Designing an antibody Fv against a Phycisphaerae FeS-binding protein

The target is an FeS-binding protein from Phycisphaerae: MAAIKKRVWLTFGSKAMVETPALWRMSREYPEVMFDIRQASVTAEIGIMAVLFEGPQEDVAAALNMLQQLGVTVEPIEKSVVEG

The starting Fv, with heavy and light chains each numbered sequentially: VH: EVQLVQSGAEVKKPGESLKISCKGSGYDFTKDFIGWVRQMPGKGLEWMGIILPKYNFIRYSPSFQGQVTISADKSITTAYLQWSSLKASDTAMYYCARSPFSQITSPLHWGQGTLVTVSS VL: DIVMTQTPLSSPVTLGQPASISCRSSQSVDPDDLFIVLYWLQQRPGQPPRLLIYEVSNRASGVPDRFSGSGAGTDFTLKISRVEAEDVGVYYCMQLNIINRTFGGGTKVEIK

Structure prediction before any mutation:
């Protein structure tokens, strides 16, 4: 079972979302999924984070889906594609 | 095609306020970063800060935190850089530059620059 | 804070001869790091900067093959194999860390 790496922006778009322990809840359900917060900007009203996820493909997909169901906006970050 | 068109050159006195603009077209303005870069006369490039208009997400370089205000008006696809009280040391060329939100990449598109001159 | 140090500050070069520009980062840039990337920009006289080399060694669209980038860790090099008159300008390395940009001090390439 090959591990994958996936870079995402996570956005906690409201005070309620900033105060929700979504990453902790996700980590309890998917203990084989590593996540590494590389940059974050979190205020009382909004949180935006660049996060690396790593683990079995199905577990990473399920973990990201769980974050979406909890109200986190999840947007993939692609490696360098120079637009024309 | 993607274009960033900046407002014209400014000549100001110390203590005056100023707001310069960068109008984006040819892409979804709200979904990508607009960054501001200062270049003092005869000097190199300095990153000042960045805005993502979709979320009104703004980050400043530590050197510029509290010195300028970055903002955007999504309805007219325009980003702004603003001083409440100019100093002579603010004399410089200012560039805006677009970076895609979904990519780790250099600024891909640059405005033509706005020359700001602050002198008595 | 990350510091990017470029040498030389000025590189006068005879037409058709090579030029080599060095960039050193105060923090290591792992080429396998998914978020930290090294770039080279060119700024011709009177113009805004433009992208020259992305991800250490890849030429941007429309950049001639006389430009090449290399390096790893803290040390990076931009080479121009045969300098042409249109290559006059200032060259900057830039470290990109997601949203943070740090520029080197610049190297002026001029014909002499």
């Amino acid at each position: 079972m090959a591990a994958i790496k996936k870079r995402v922006w996570l956005t906690f778009g409201s005070k309620a979302m900033v105060e929700t322990p979504a990453l902790w809840r996700m980590s309890r359900e998917y203990p084989e999924v590593m996540f590494d917060i590389r940059q974050a900007s979190v205020t009382a009203e909004i949180g935006i984070m660049a996060v690396l996820f790593e683990g079995p493909q199905e577990d990473v997909a399920a973990a990201l889906n769980m974050l979406q169901q909890l109200g986190v906006t999840v947007e993939p970050i692609e490696k360098s594609v120079v637009e024309g | 095609e993607v274009q960033l068109v900046q407002s014209g050159a400014e000549v100001k006195k110390p203590g005056e306020s100023l707001k310069i603009s960068c109008k984006g077209s040819g892409y979804d303005f709200t979904k990508d970063f607009i960054g501001w870069v200062r270049q003092m006369p005869g000097k190199g490039l300095e990153w000042m800060g960045i805005i993502l208009p979709k979320y009104n997400f703004i980050r400043y370089s530590p050197s510029f935190q509290g010195q300028v205000t970055i903002s955007a008006d999504k309805s007219i696809t325009t980003a702004y850089l603003q001083w409440s009280s100019l100093k002579a040391s603010d004399t410089a060329m200012y560039y805006c530059a677009r970076s895609p939100f979904s990519q780790i990449t250099s600024p891909l598109h640059w405005g033509q620059g706005t020359l700001v001159t602050v002198s008595s | 804070d990350i510091v990017m140090t470029q040498t030389p500050l000025s590189s006068p070069v005879t037409l058709g001869q090579p030029a080599s520009i060095s960039c050193r980062s105060s923090q290591s840039v792992d080429p396998d790091d998914l978020f930290i990337v090294l770039y080279w920009l060119q700024q011709r006289p009177g113009q805004p900067p433009r992208l020259l080399i992305y991800e250490v060694s890849n030429r941007a669209s429309g950049v001639p093959d006389r430009f090449s980038g290399s390096g790893a860790g803290t040390d990076f090099t931009l080479k121009i194999s045969r300098v042409e008159a249109e290559d006059v300008g200032v060259y900057y390395c830039m470290q990109l860390n997601i949203i943070n940009r740090t520029f080197g001090g610049g190297t002026k390439v001029e014909i002499k």

Every structure and binding outcome here comes from computation rather than experiment.

Problem. Heavy F33 rests against target W9, and light N97 makes a backbone hydrogen bond with target Q39. Is it true, as my colleague thinks, that heavy F33K with light N97T weakens binding?

Solution. Yes, predicted binding is weaker, and the starting design remains the current lead. The variant has no reliable pose. Losing an aromatic partner for target W9 may matter, but either change could be responsible.

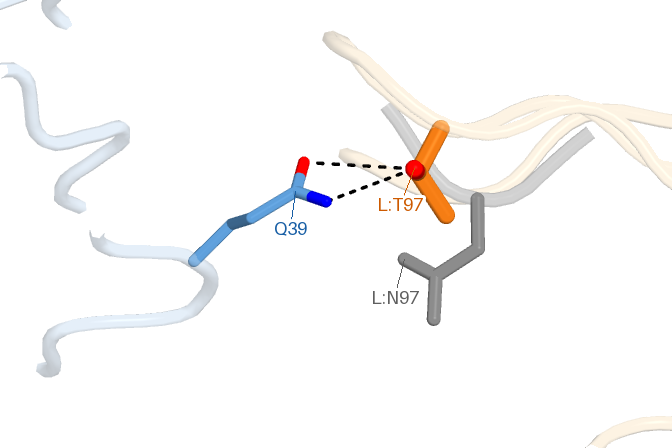
Light N97T beside target Q39, with the old side chain gray, the new one orange and the target blue. The close-ups each come from a single predicted structure, whose polar contacts are dashed; a bond that most other predictions lack is treated as absent in the text.

Problem. Heavy Y55 lies against target T11, I46 and I48 and hydrogen-bonds to target E75, while heavy R59 bonds to target S41. Would you expect heavy Y55R with heavy R59Y to help?

Solution. No, the pair is predicted to hinder binding and is dropped. The new contacts are uncertain, though arginine may be a poor substitute for a ring beside two isoleucines.

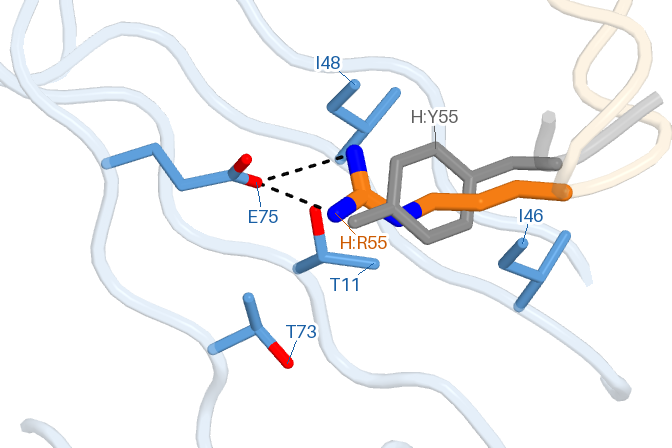
Heavy Y55R among target T11, I46, I48 and E75.

Problem. Light F35 nestles among target R7, R38, A50, V51, L52 and I77. Light E55 touches target K79 and hydrogen-bonds to target S80. What happens to affinity with light F35E and E55V?

Solution. Predicted affinity falls, so the current lead stands. No dependable pose emerges. Plausibly, glutamate suits the partly hydrophobic patch poorly, and valine cannot supply a side-chain hydrogen bond.

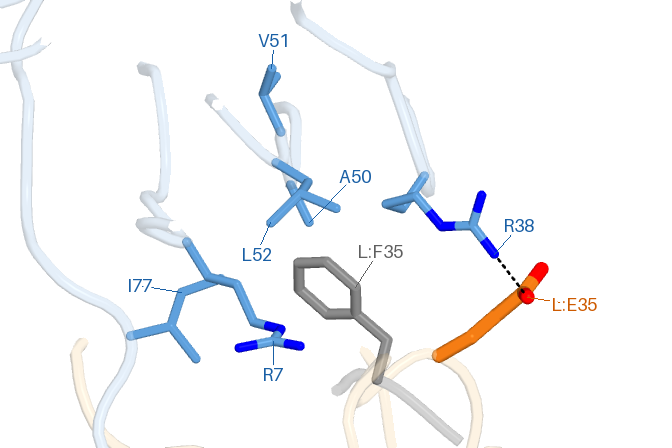
Light F35E among target R7, R38, A50, V51, L52 and I77.

Problem. Heavy F33E replaces the ring beside target W9, and light F35N replaces the ring near target R7, R38 and A50. Is this variant tighter or looser than the current lead?

Solution. Far looser, by prediction, and it is discarded. Its placement is uncertain, but trading two aromatic rings for polar groups probably sacrifices much hydrophobic packing.

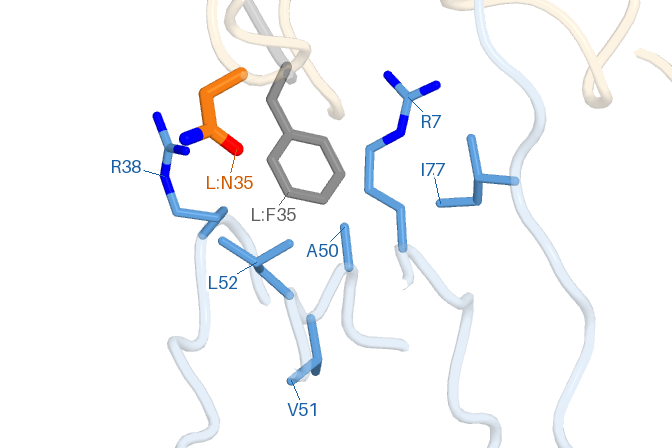
Light F35N, laid onto the earlier design's pose, near target R7, R38, A50 and I77.

Problem. Heavy R59 hydrogen-bonds to target S41. Weaker or stronger: the binder with heavy R59T alone?

Solution. Neither. Predicted binding is about the same, and the current lead keeps its arginine. Threonine makes no lasting target contact, which suggests that this hydrogen bond contributes little here.

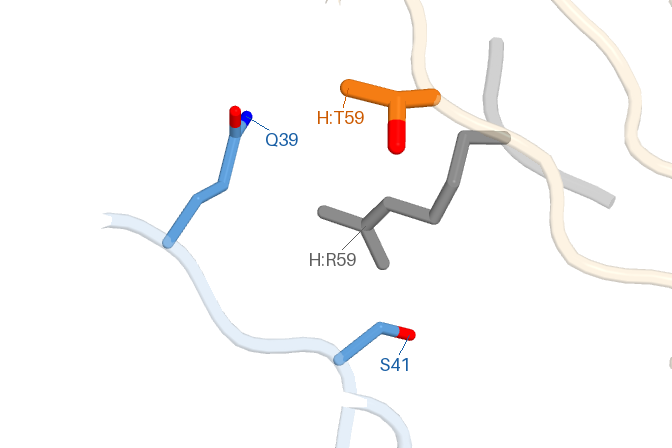
Heavy R59T near target Q39 and S41.

Problem. Suppose we pair heavy Y55R with heavy Q103R. The tyrosine meets target T11, I46, I48 and E75, and the glutamine touches target V81. What happens to binding?

Solution. Predicted binding decreases, and neither change is kept. There is no trustworthy pose to inspect. Both variants containing heavy Y55R lose ground, which casts suspicion on that change without isolating it.

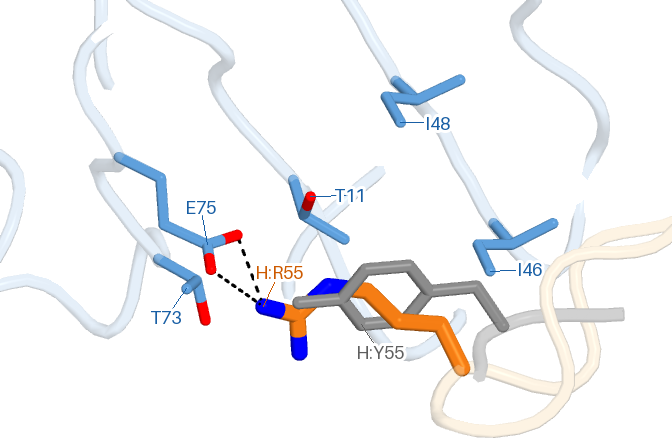
Heavy Y55R with target T11, I46, I48, T73 and E75.

Problem. Heavy F33 contacts target W9, while light N100 only grazes target Q39. My colleague expects heavy F33Y with light N100L to bind more poorly than the current lead. Do you agree?

Solution. The prediction sides with my colleague, so the pair is dropped. The tyrosine merely brushes target W9 and I48, and the leucine finds no stable partner. Packing also disappears between heavy Y55 and target I48, light F35 and target L52, and light I99 and target W9. The pair seems to disturb the wider fit.

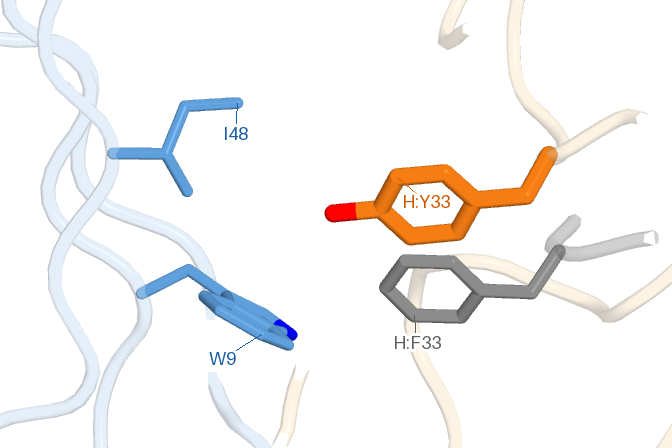
Heavy F33Y beside target W9 and I48.

Problem. Heavy T105 has no consistent target contact, and light L34 leans on target R7. Would you expect heavy T105H with light L34W to help?

Solution. Yes, predicted binding improves, and this becomes the current lead. The histidine reaches target K79, while the tryptophan spans target R7, E78 and K79. Long charged side chains have hydrocarbon stems that rings can lie against, which may explain the gain. This step alone cannot divide the credit.

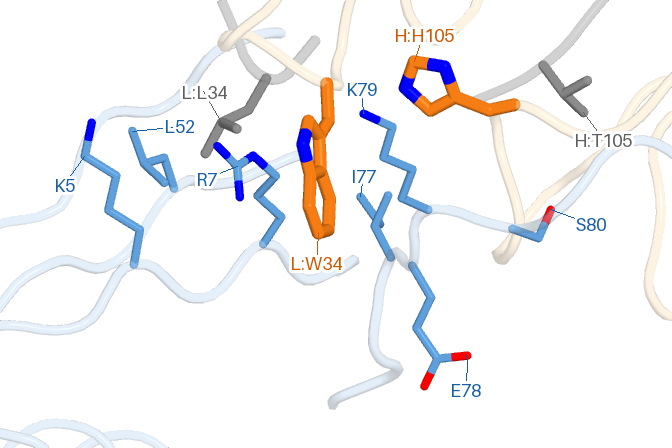
Light L34W and heavy T105H around target R7, I77, E78 and K79.

Problem. Light W34 now covers target R7, E78 and K79. What happens to affinity when light W34L restores the leucine and heavy H105 stays?

Solution. Predicted affinity falls sharply, so tryptophan is retained. Leucine reaches only target R7. Backbone hydrogen bonds from heavy I104 to target E78 and light D32 to target R7 vanish, while the one to target Q39 passes from light N97 to light I98. The large ring appears to help seat several loops, and the histidine does not compensate for its loss.

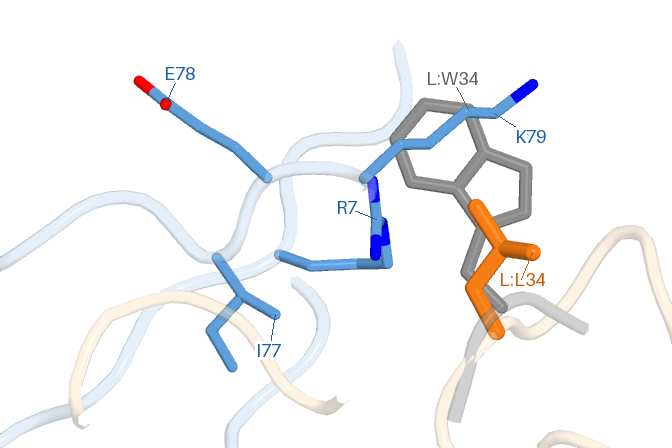
Light W34L beside target R7, I77, E78 and K79.

Problem. Heavy S102 shares a backbone-to-backbone hydrogen bond with target E78. Relative to the current lead, is heavy S102Q tighter or looser?

Solution. Tighter in the prediction, and the change is carried forward. Glutamine preserves that bond, lies against target E75 and adds a hydrogen bond to the backbone of target P76. Its length probably brings a polar group to a partner that serine cannot reach.

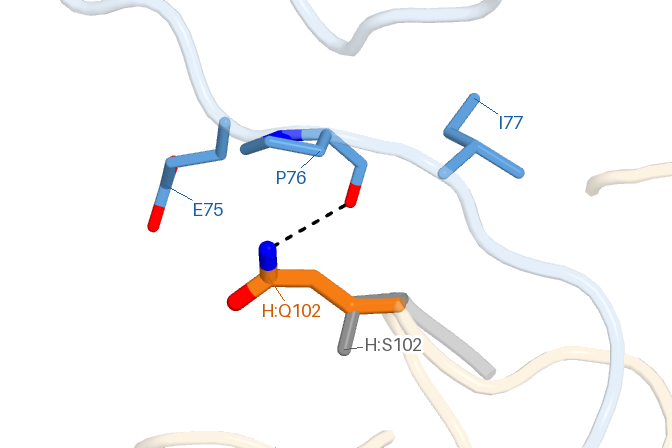
Heavy S102Q alongside target E75, P76 and I77.

Problem. In the current lead, light F35 touches target R7, R38 and I77. Weaker or stronger: the binder with light F35I?

Solution. Weaker, as modelled, so phenylalanine stays. Isoleucine contacts target Q39 and A50 instead, and light W34 picks up target R38, A50 and V51. Meanwhile heavy F33 leaves target W9, and light D32 and N97 lose backbone hydrogen bonds. Hydrophobicity alone seems insufficient, perhaps because the flat ring helps position this loop.

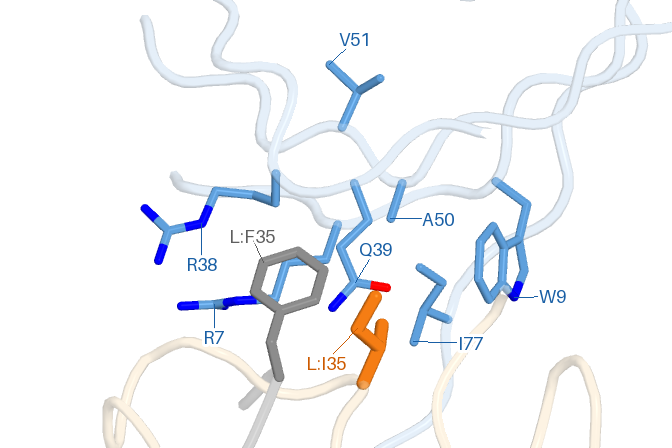
Light F35I among target R7, R38, Q39, A50 and I77.

Problem. Light I98 sits against target W9, R38, Q39 and A50. If we introduce light I98F, what happens to binding?

Solution. Predicted binding increases, giving a new current lead. The ring covers target W9, Q39, A40, S41 and I48, and probably fits this strand surface more fully. Among other shifts, heavy R59 gains a hydrogen bond to the backbone of target I46, heavy F57 trades target S41 for I46, and heavy F33 loses target W9.

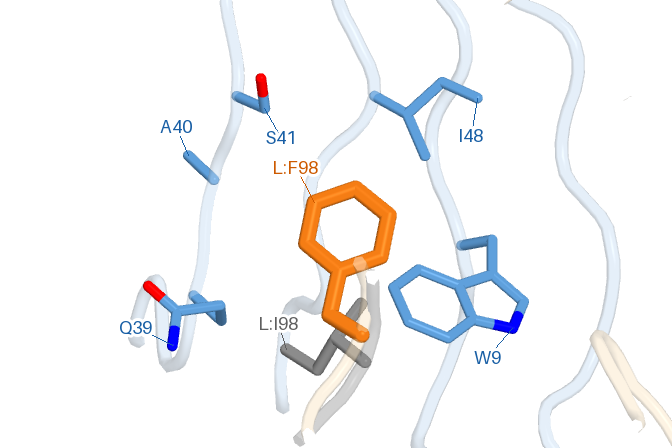
Light I98F, with the old binder laid onto the new pose, near target W9, Q39, A40, S41 and I48.

Problem. Light W34 now rests on target R7, I77 and K79. Is my colleague justified in thinking that light W34G weakens binding?

Solution. Yes, predicted binding is far weaker, and tryptophan stays. Glycine scarcely reaches target R7 and I77. Some contacts form elsewhere, but heavy K54 loses its salt bridge with target E75, and heavy R59 and Q102 lose bonds to the backbones of target I46 and P76. As with leucine, the missing ring surface is the likely cause.

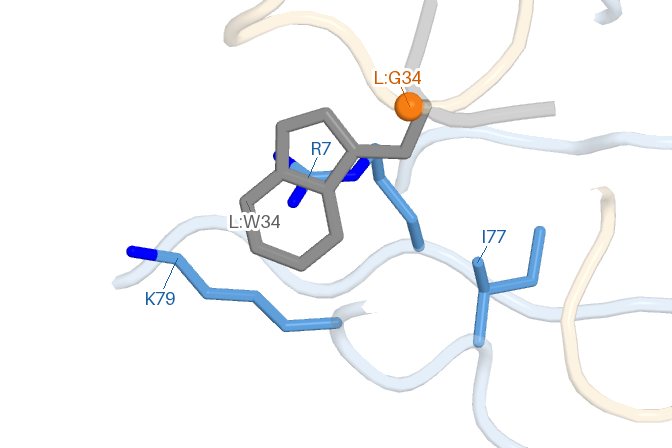
Light W34G beside target R7, I77 and K79.

Problem. Light F98 spreads across target W9, Q39, A40, S41 and I48. Would you expect light F98L to help?

Solution. No, it is predicted to hinder binding and is not kept. Leucine touches target W9, Q39 and A50. Despite some new packing elsewhere, heavy R59 loses its hydrogen bonds, and light D30 its salt bridge with target R38. Both leucine and isoleucine trail phenylalanine, suggesting a preference for a broad ring.

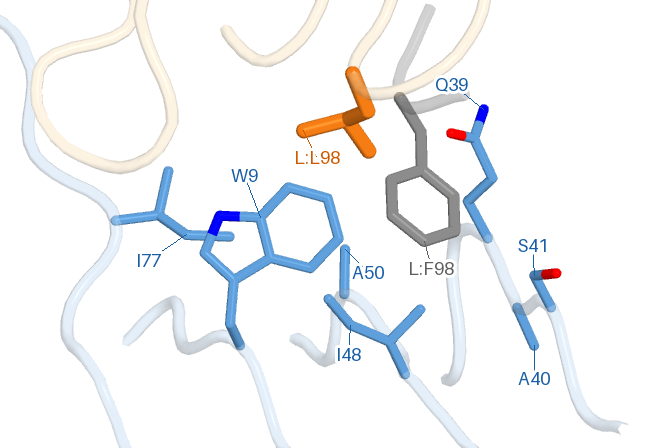
Light F98L among target W9, Q39, S41, I48 and A50.

Problem. Heavy Q103 now lies against target E78 and hydrogen-bonds to it. What happens to affinity with heavy Q103P?

Solution. Predicted affinity drops steeply, so glutamine remains. Proline touches target E78, K79 and S80 but lacks the hydrogen bond. Neighbouring heavy Q102 loses its backbone bond to target E78 and its contact with target E75, and the light D30 salt bridge breaks. Proline's rigid backbone probably distorts the loop.

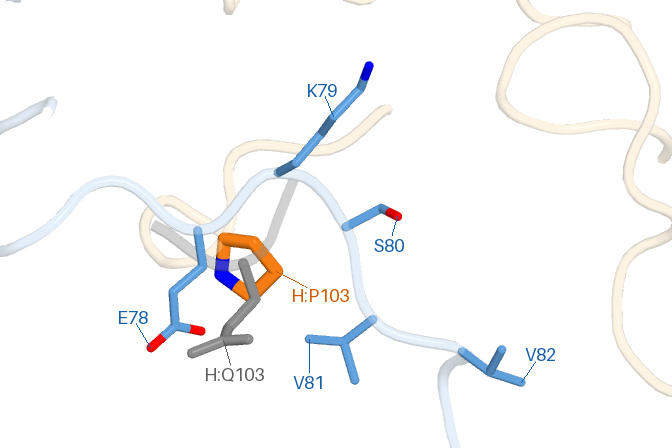
Heavy Q103P beside target E78, K79 and S80.

The best design carries heavy S102Q and T105H with light L34W and I98F, and is predicted to bind far better than the start, in a confidently modelled pose: VH: EVQLVQSGAEVKKPGESLKISCKGSGYDFTKDFIGWVRQMPGKGLEWMGIILPKYNFIRYSPSFQGQVTISADKSITTAYLQWSSLKASDTAMYYCARSPFQQIHSPLHWGQGTLVTVSS VL: DIVMTQTPLSSPVTLGQPASISCRSSQSVDPDDWFIVLYWLQQRPGQPPRLLIYEVSNRASGVPDRFSGSGAGTDFTLKISRVEAEDVGVYYCMQLNFINRTFGGGTKVEIK

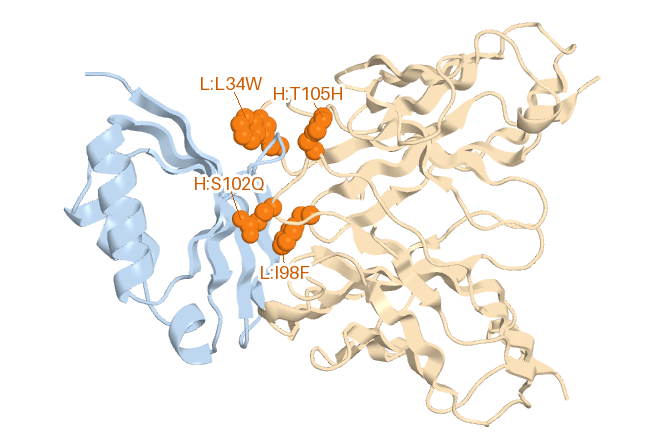
The final complex, with the target pale blue, the binder pale orange and the changed side chains as orange spheres.

What, then, does this target want? The predictions favor aromatic rings on the light chain: W34 against target R7, I77 and K79, F35 near target R38 and A50, and F98 across target W9, Q39 to S41 and I48. On the heavy chain they favor glutamines at 102 and 103, in a loop whose backbone pairs with target E78. Heavy H105 adds contact with target K79, though its separate value is unknown.

Around this core, heavy F101 meets target W9, heavy K54 and Y55 bond to target E75, and light D30, D32 and D33 pair with target R7 and R38. Heavy R59 tolerates threonine, at least in the starting design. The predictions argue against replacing the light-chain rings with smaller side chains, even hydrophobic ones, and against proline at heavy 103. Charges at heavy 33, heavy 55 and light 35 also look unfavorable, although that evidence comes only from paired changes.